The target is UPF0201 protein PH1010 from Pyrococcus horikoshii.

Target sequence: MMTMFEEVEVEAYVYPTEDIRKVKKAMLNLIPGLQFEAFDKGEYVILVGRTKDKRALQRLYELFRGQQILDTARMMLEEGYFGEEIIIKVHKQVAYVGKVNFNEDSPLGPITITIRTKEPQKLMKWLAPRTKDGVPIE

Starting minibinder sequence: SIDQEDLNKLVSFFDSIELSIHKMTEEEAKAKTKEFVLKYVKEKDHDALIELGYEIAGWFKPDN

Structure prediction before any mutation:
Amino acid sequence: MMTMFEEVEVEAYVYPTEDIRKVKKAMLNLIPGLQFEAFDKGEYVILVGRTKDKRALQRLYELFRGQQILDTARMMLEEGYFGEEIIIKVHKQVAYVGKVNFNEDSPLGPITITIRTKEPQKLMKWLAPRTKDGVPIE
Amino acid sequence: SIDQEDLNKLVSFFDSIELSIHKMTEEEAKAKTKEFVLKYVKEKDHDALIELGYEIAGWFKPDN
Repeated sequence: MMTMFEEVEVEAYVYPTEDIRKVKKAMLNLIPGLQFEAFDKGEYVILVGRTKDKRALQRLYELFRGQQILDTARMMLEEGYFGEEIIIKVHKQVAYVGKVNFNEDSPLGPITITIRTKEPQKLMKWLAPRTKDGVPIE
Repeated sequence: SIDQEDLNKLVSFFDSIELSIHKMTEEEAKAKTKEFVLKYVKEKDHDALIELGYEIAGWFKPDN
């Protein structure tokens, strides 16, 4: 099996009005198998999860198709592609209920997903292919 | 499946009250969520978005 990425890192800020256990669940709903570190900054906690599991992107693969958001997801991946990383941001509370939404207007901040990859074009084509009439064409 | 336009409406609703919702009881937050969904979301998505909104309201309440 060819590995299209080396590592997935997931980060979120946790504010005093939020429950860190629920933030972890939201992150795990998108990227399973994360190993977490927490950095207490006083006014908020920075929660970071990492995994090198080859299957780490499979849940996003399923969500992008099930929610029929492949074209939007592809646009976000391409906009977040720089160097050997692809960075996308998703809504925290929507992730908690097991869905993806790319709205970044939340005052409590997003979940940030960083994918480190040496083959970004192959990864984007696999994860979120371009479509015609809702059907993948690549 | 839920229309993304309707999901975006629910997201915008919660984003607009995100800084104050912790001051409500869970029952108050659910009632406001239901009121919003019934008024602004397409009928086909009412049941699904009420359910999701109730779960999102729980984000702001610590588990015991």

Every structure and every change in binding described here is a computed prediction, not a measurement.

The first variant, V11Y in the binder's first helix, scores below the starting design, which remains the baseline. Valine rests against the target's H91 and N103, whereas tyrosine lies against V94 and N101. Binder N8 also loses its hydrogen bond to target N101, suggesting that the larger ring disturbs its polar neighbors.

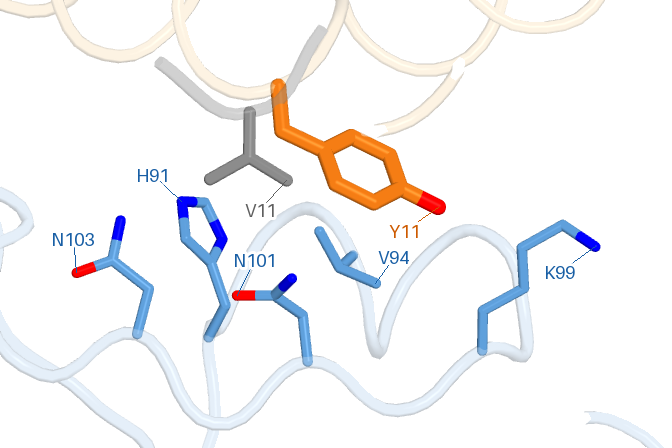
V11Y beside target H91, V94, N101 and N103, with the old side chain in gray, the new one in orange and the target's residues in blue. In every panel, a dashed line is a polar contact in that particular model; only those that persist from model to model count as bonds in the text.

The substitution H22Y is predicted to be deleterious. Either ring touches target T17 from this binder loop. Binder L19 loses contact with target L108 while binder S1 gains a hydrogen bond to target Q68, an exchange that does not clearly explain the decline.

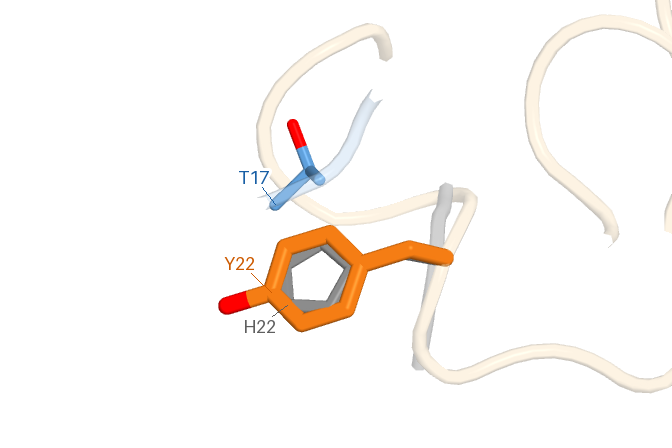
H22Y beside target T17.

V11F comes out far behind in the prediction. The binder can no longer be placed reliably on the target, so there are no new contacts to interpret. Together with the tyrosine result, this suggests that the space by target H91 and N103 is poorly suited to an aromatic ring at position 11.

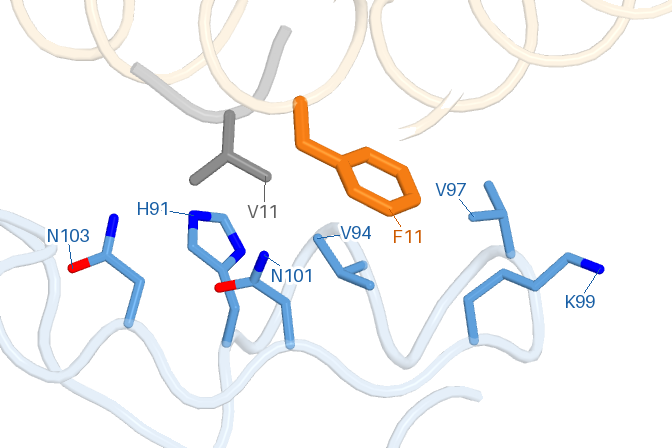
V11F among target H91, V94, V97, K99, N101 and N103.

Shortening a loop side chain with L19V is predicted to be neutral, and the baseline stands. Leucine reaches the target's P107 and L108, but valine makes no lasting contact. The leucine's contribution may be modest, or it may be offset by new contacts, such as those of binder P62 with target E18 and D19.

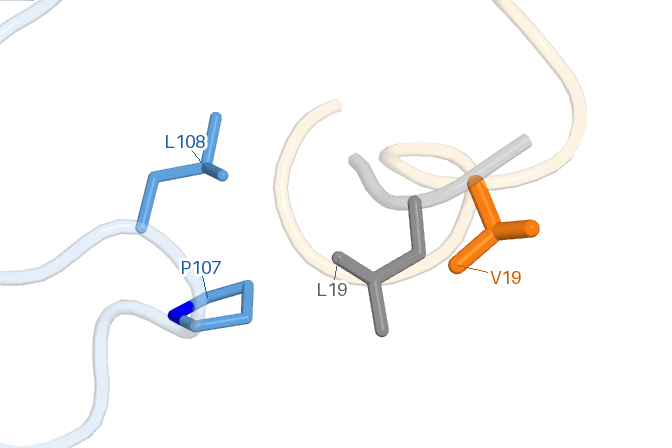
L19V near target P107 and L108.

The next variant combines L7F and W59F and scores above the baseline, so both substitutions are carried forward. In the first helix, leucine only grazes the target, while phenylalanine settles against its V94, K99 and N101. In the third helix, F59 gives up tryptophan's hydrogen bond to target E18 and its contact with A26, but still meets target E18, K22, V23, K92, Q93 and Y96. Fuller packing at position 7 and a more compact ring at 59 are both plausible benefits, and the variant cannot separate them.

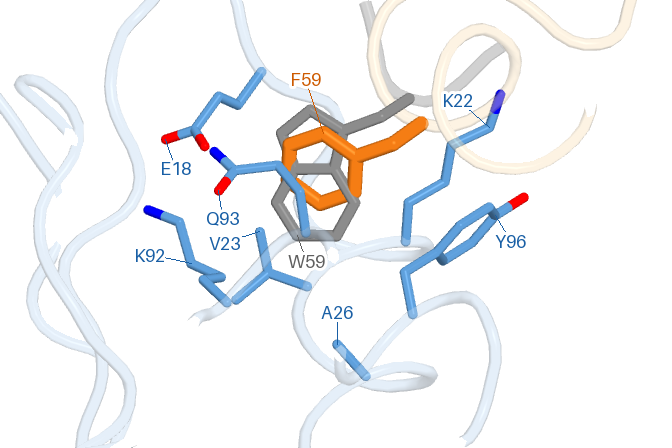
W59F among target E18, K22, V23, A26, K92, Q93 and Y96.

K61F, in the loop after the third helix, is computed to be favorable and joins the baseline. Both residues hydrogen-bond to target K22 through the backbone, and the ring finds no new partner, so the contacts do not explain the gain. Removing a positive charge near a target lysine is one possible reason.

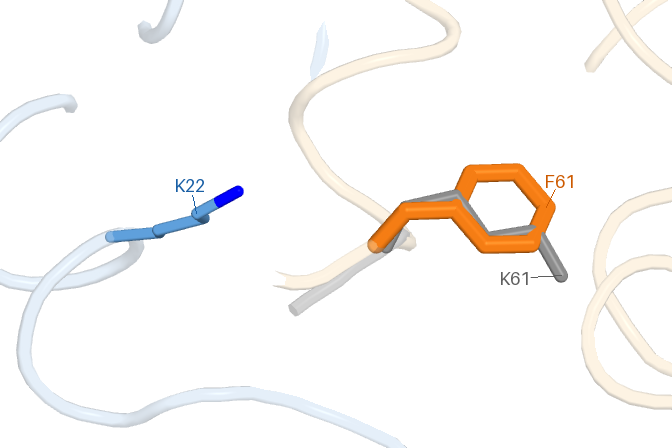
K61F beside target K22.

Adding a hydroxyl to that ring, F61Y, leaves the prediction about level, and phenylalanine stays. The backbone bond to target K22 persists. Hydrogen bonds appear from binder S1 to target Q68 and from binder H22 to the backbone of target T17, without an evident net benefit.

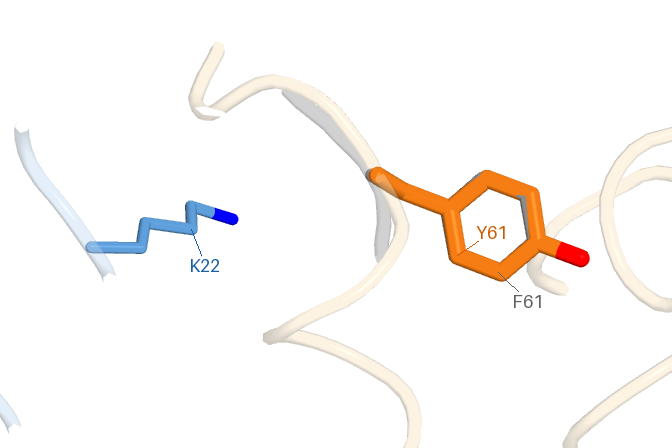
F61Y beside target K22.

Back in the first helix, D15N comes out ahead in the prediction and is adopted. Asparagine keeps aspartate's hydrogen bond to target H91 and its contact with S106, and adds a hydrogen bond to target N103. An amide can donate hydrogen bonds as well as accept them, which may suit this polar patch better than a carboxylate of similar size. The gain comes even though binder E18 loses its hydrogen bond to target Q93.

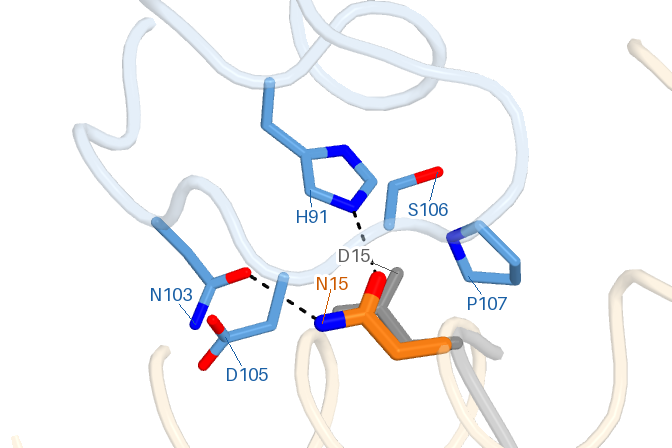
D15N with target H91, N103, D105, S106 and P107.

Together, Q4H and F7Q are computed to be unfavorable, and neither is kept. Histidine leans on target I69, which the baseline's Q4 only brushes. Glutamine at position 7 hydrogen-bonds to target N101 but forfeits the ring's packing against V94, K99 and N101. The loss of buried nonpolar surface is a plausible cause, although the histidine may share responsibility.

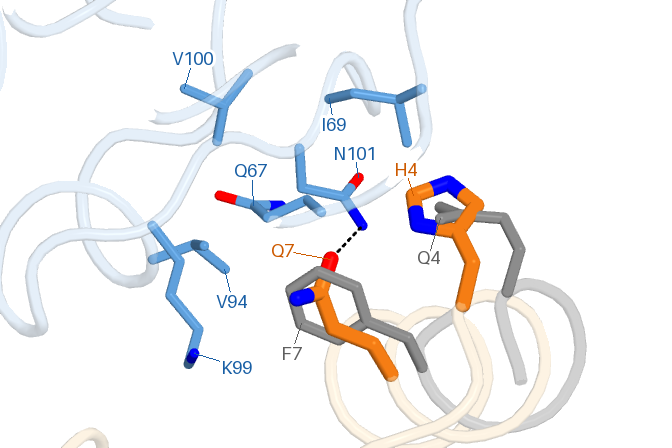
F7Q and Q4H with target Q67, I69, V94, K99, V100 and N101.

A variant carrying F7L and E18Q scores about level with the baseline and is set aside. Leucine again makes only glancing contact. Glutamine at position 18 retains glutamate's contacts with target S106, P107 and L108, and adds hydrogen bonds to target Q93 and the L108 backbone. These may compensate for the missing ring, or both substitutions may matter little.

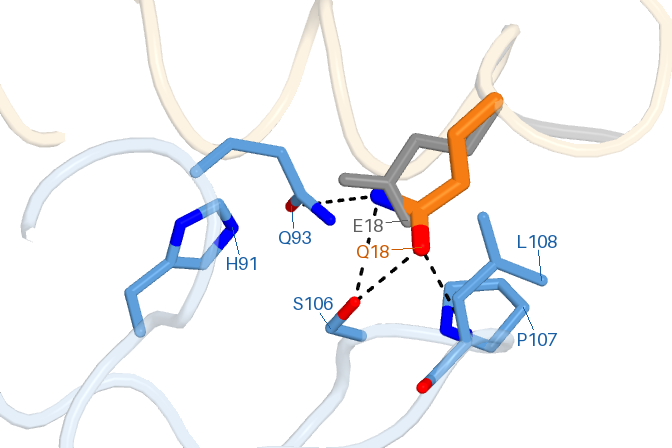
E18Q with target H91, Q93, S106, P107 and L108.

V11S is predicted to be neutral, so valine remains. Serine still touches target H91 and N103, and it hydrogen-bonds to N101 and N103. Those bonds may do little more than repay the cost of taking a hydroxyl out of water. Position 11 thus accommodates a small polar residue more readily than either aromatic one.

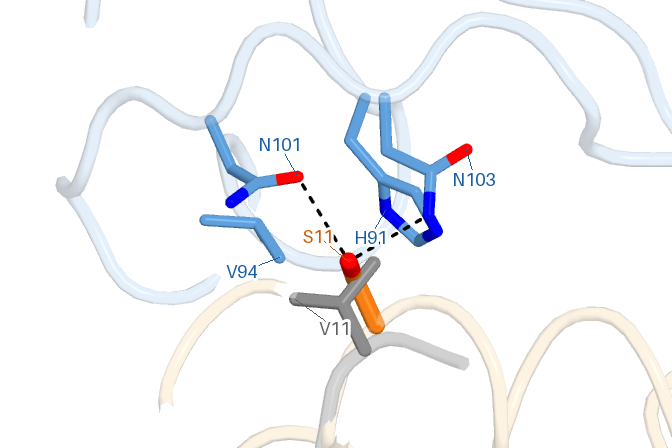
V11S with target H91, V94, N101 and N103.

With F59Q, the computed binding hardly changes, and the baseline is retained. Glutamine loses the ring's packing against target E18, K22 and V23 but stays against Q93 and Y96. It hydrogen-bonds to the backbone of target Q93, and its own backbone bonds to target K22 as binder G58 lets go. Polar contacts therefore seem able to stand in for some of the aromatic packing here.

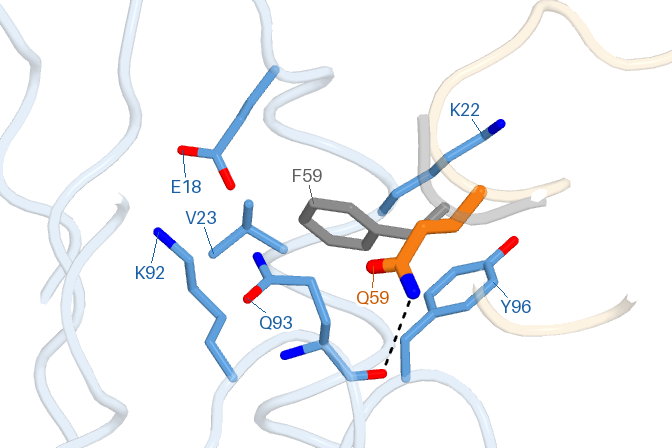
F59Q among target E18, K22, V23, K92, Q93 and Y96.

The pairing of F7L with N15H scores far below the baseline. Leucine gives up the close fit of phenylalanine. Histidine keeps the hydrogen bond to target H91 and lies against H91, D105 and S106, but lacks asparagine's bond to target N103. Because F7L is tolerated alongside E18Q, suspicion falls on the bulkier histidine, though neither substitution is tested alone.

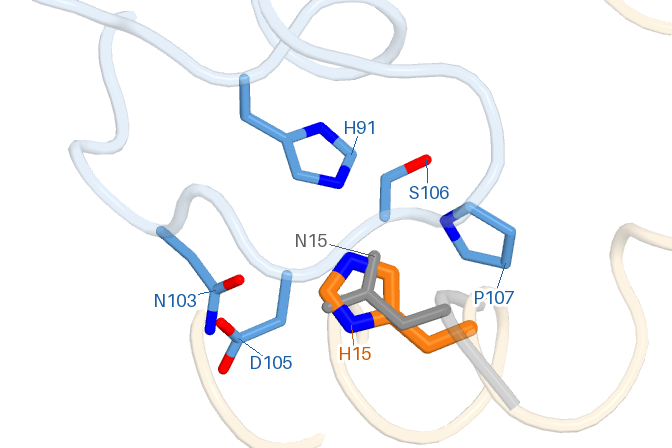
N15H with target H91, N103, D105, S106 and P107.

Q4T with E18T comes out about even in the prediction and is not carried forward. Threonine at position 4 has no persistent partner, where glutamine only skims target I69 and N101. At position 18, threonine loses the hydrogen bond to target S106 but still rests on P107 and L108, which hints that this bond is dispensable.

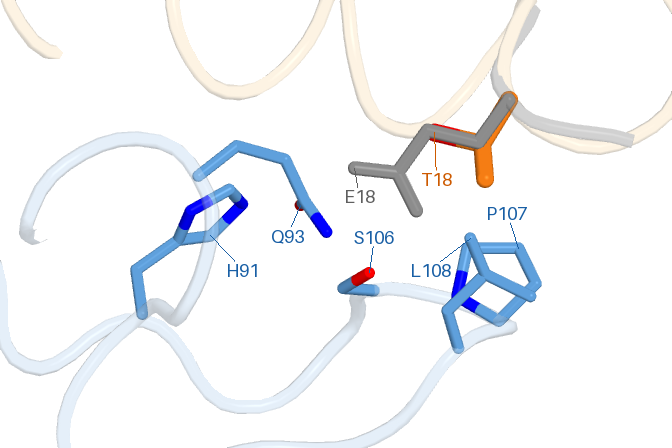
E18T with target H91, Q93, S106, P107 and L108.

The combination of V11T and E55M is computed to be neutral, leaving the baseline unchanged. Threonine, nearly the same shape as valine, preserves the contacts with target H91, N101 and N103. In the third helix, methionine lies on target V97 just as glutamate does, suggesting that this contact does not depend on charge.

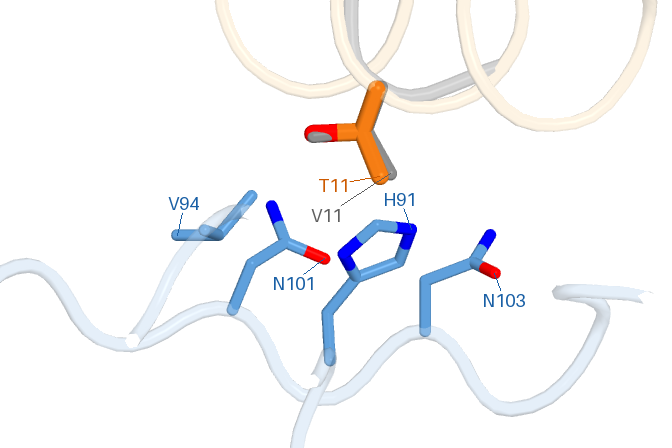
V11T with target H91, V94, N101 and N103.

The best design overall carries L7F, D15N, W59F and K61F. It scores far above the starting design in predicted binding, and its interface is modelled with confidence.

Final sequence: SIDQEDFNKLVSFFNSIELSIHKMTEEEAKAKTKEFVLKYVKEKDHDALIELGYEIAGFFFPDN

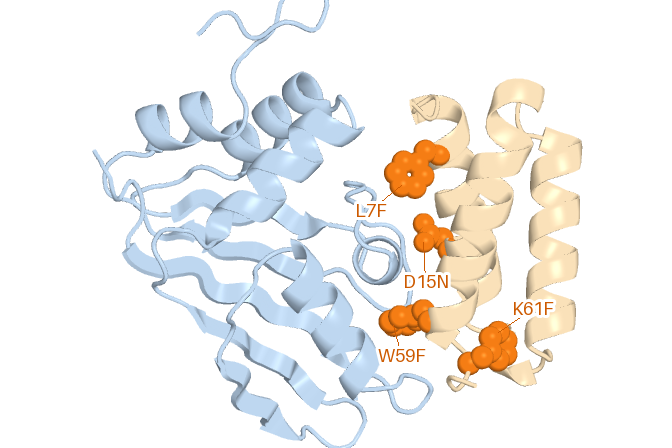
The final complex, with the target in pale blue, the binder in pale orange and the side chains from L7F, D15N, W59F and K61F as orange spheres.

Along the binder's first helix, the predictions favor side chains matched in size and polarity to neighboring patches of the target. Phenylalanine at position 7 covers target V94, K99 and N101, although its support comes only from paired substitutions. Position 11 calls for a small residue, such as valine, serine or threonine, against target H91 and N103. At position 15, the preferred residue is asparagine, a neutral amide that hydrogen-bonds to both of those target residues. Position 18 is more permissive, with glutamate, glutamine and threonine all reaching target P107 and L108.

In the third helix, binder L52, E55 and I56 gather around target V97, and binder F60 meets target Q93 and L108, though of these only position 55 is varied. Position 59 can meet target Q93 and Y96 with either phenylalanine or glutamine. Target K22 is held by the backbones of binder residues 58 and 61 and by a salt bridge from binder D63, and at position 61 the predictions prefer phenylalanine or tyrosine to lysine.

The predictions argue against aromatic rings at position 11 and tyrosine at 22, and, less certainly, against histidine at 15 and the pairing of histidine at 4 with glutamine at 7. They also give little reason to pursue hydrogen bonds for their own sake, since several variants add them with no computed gain.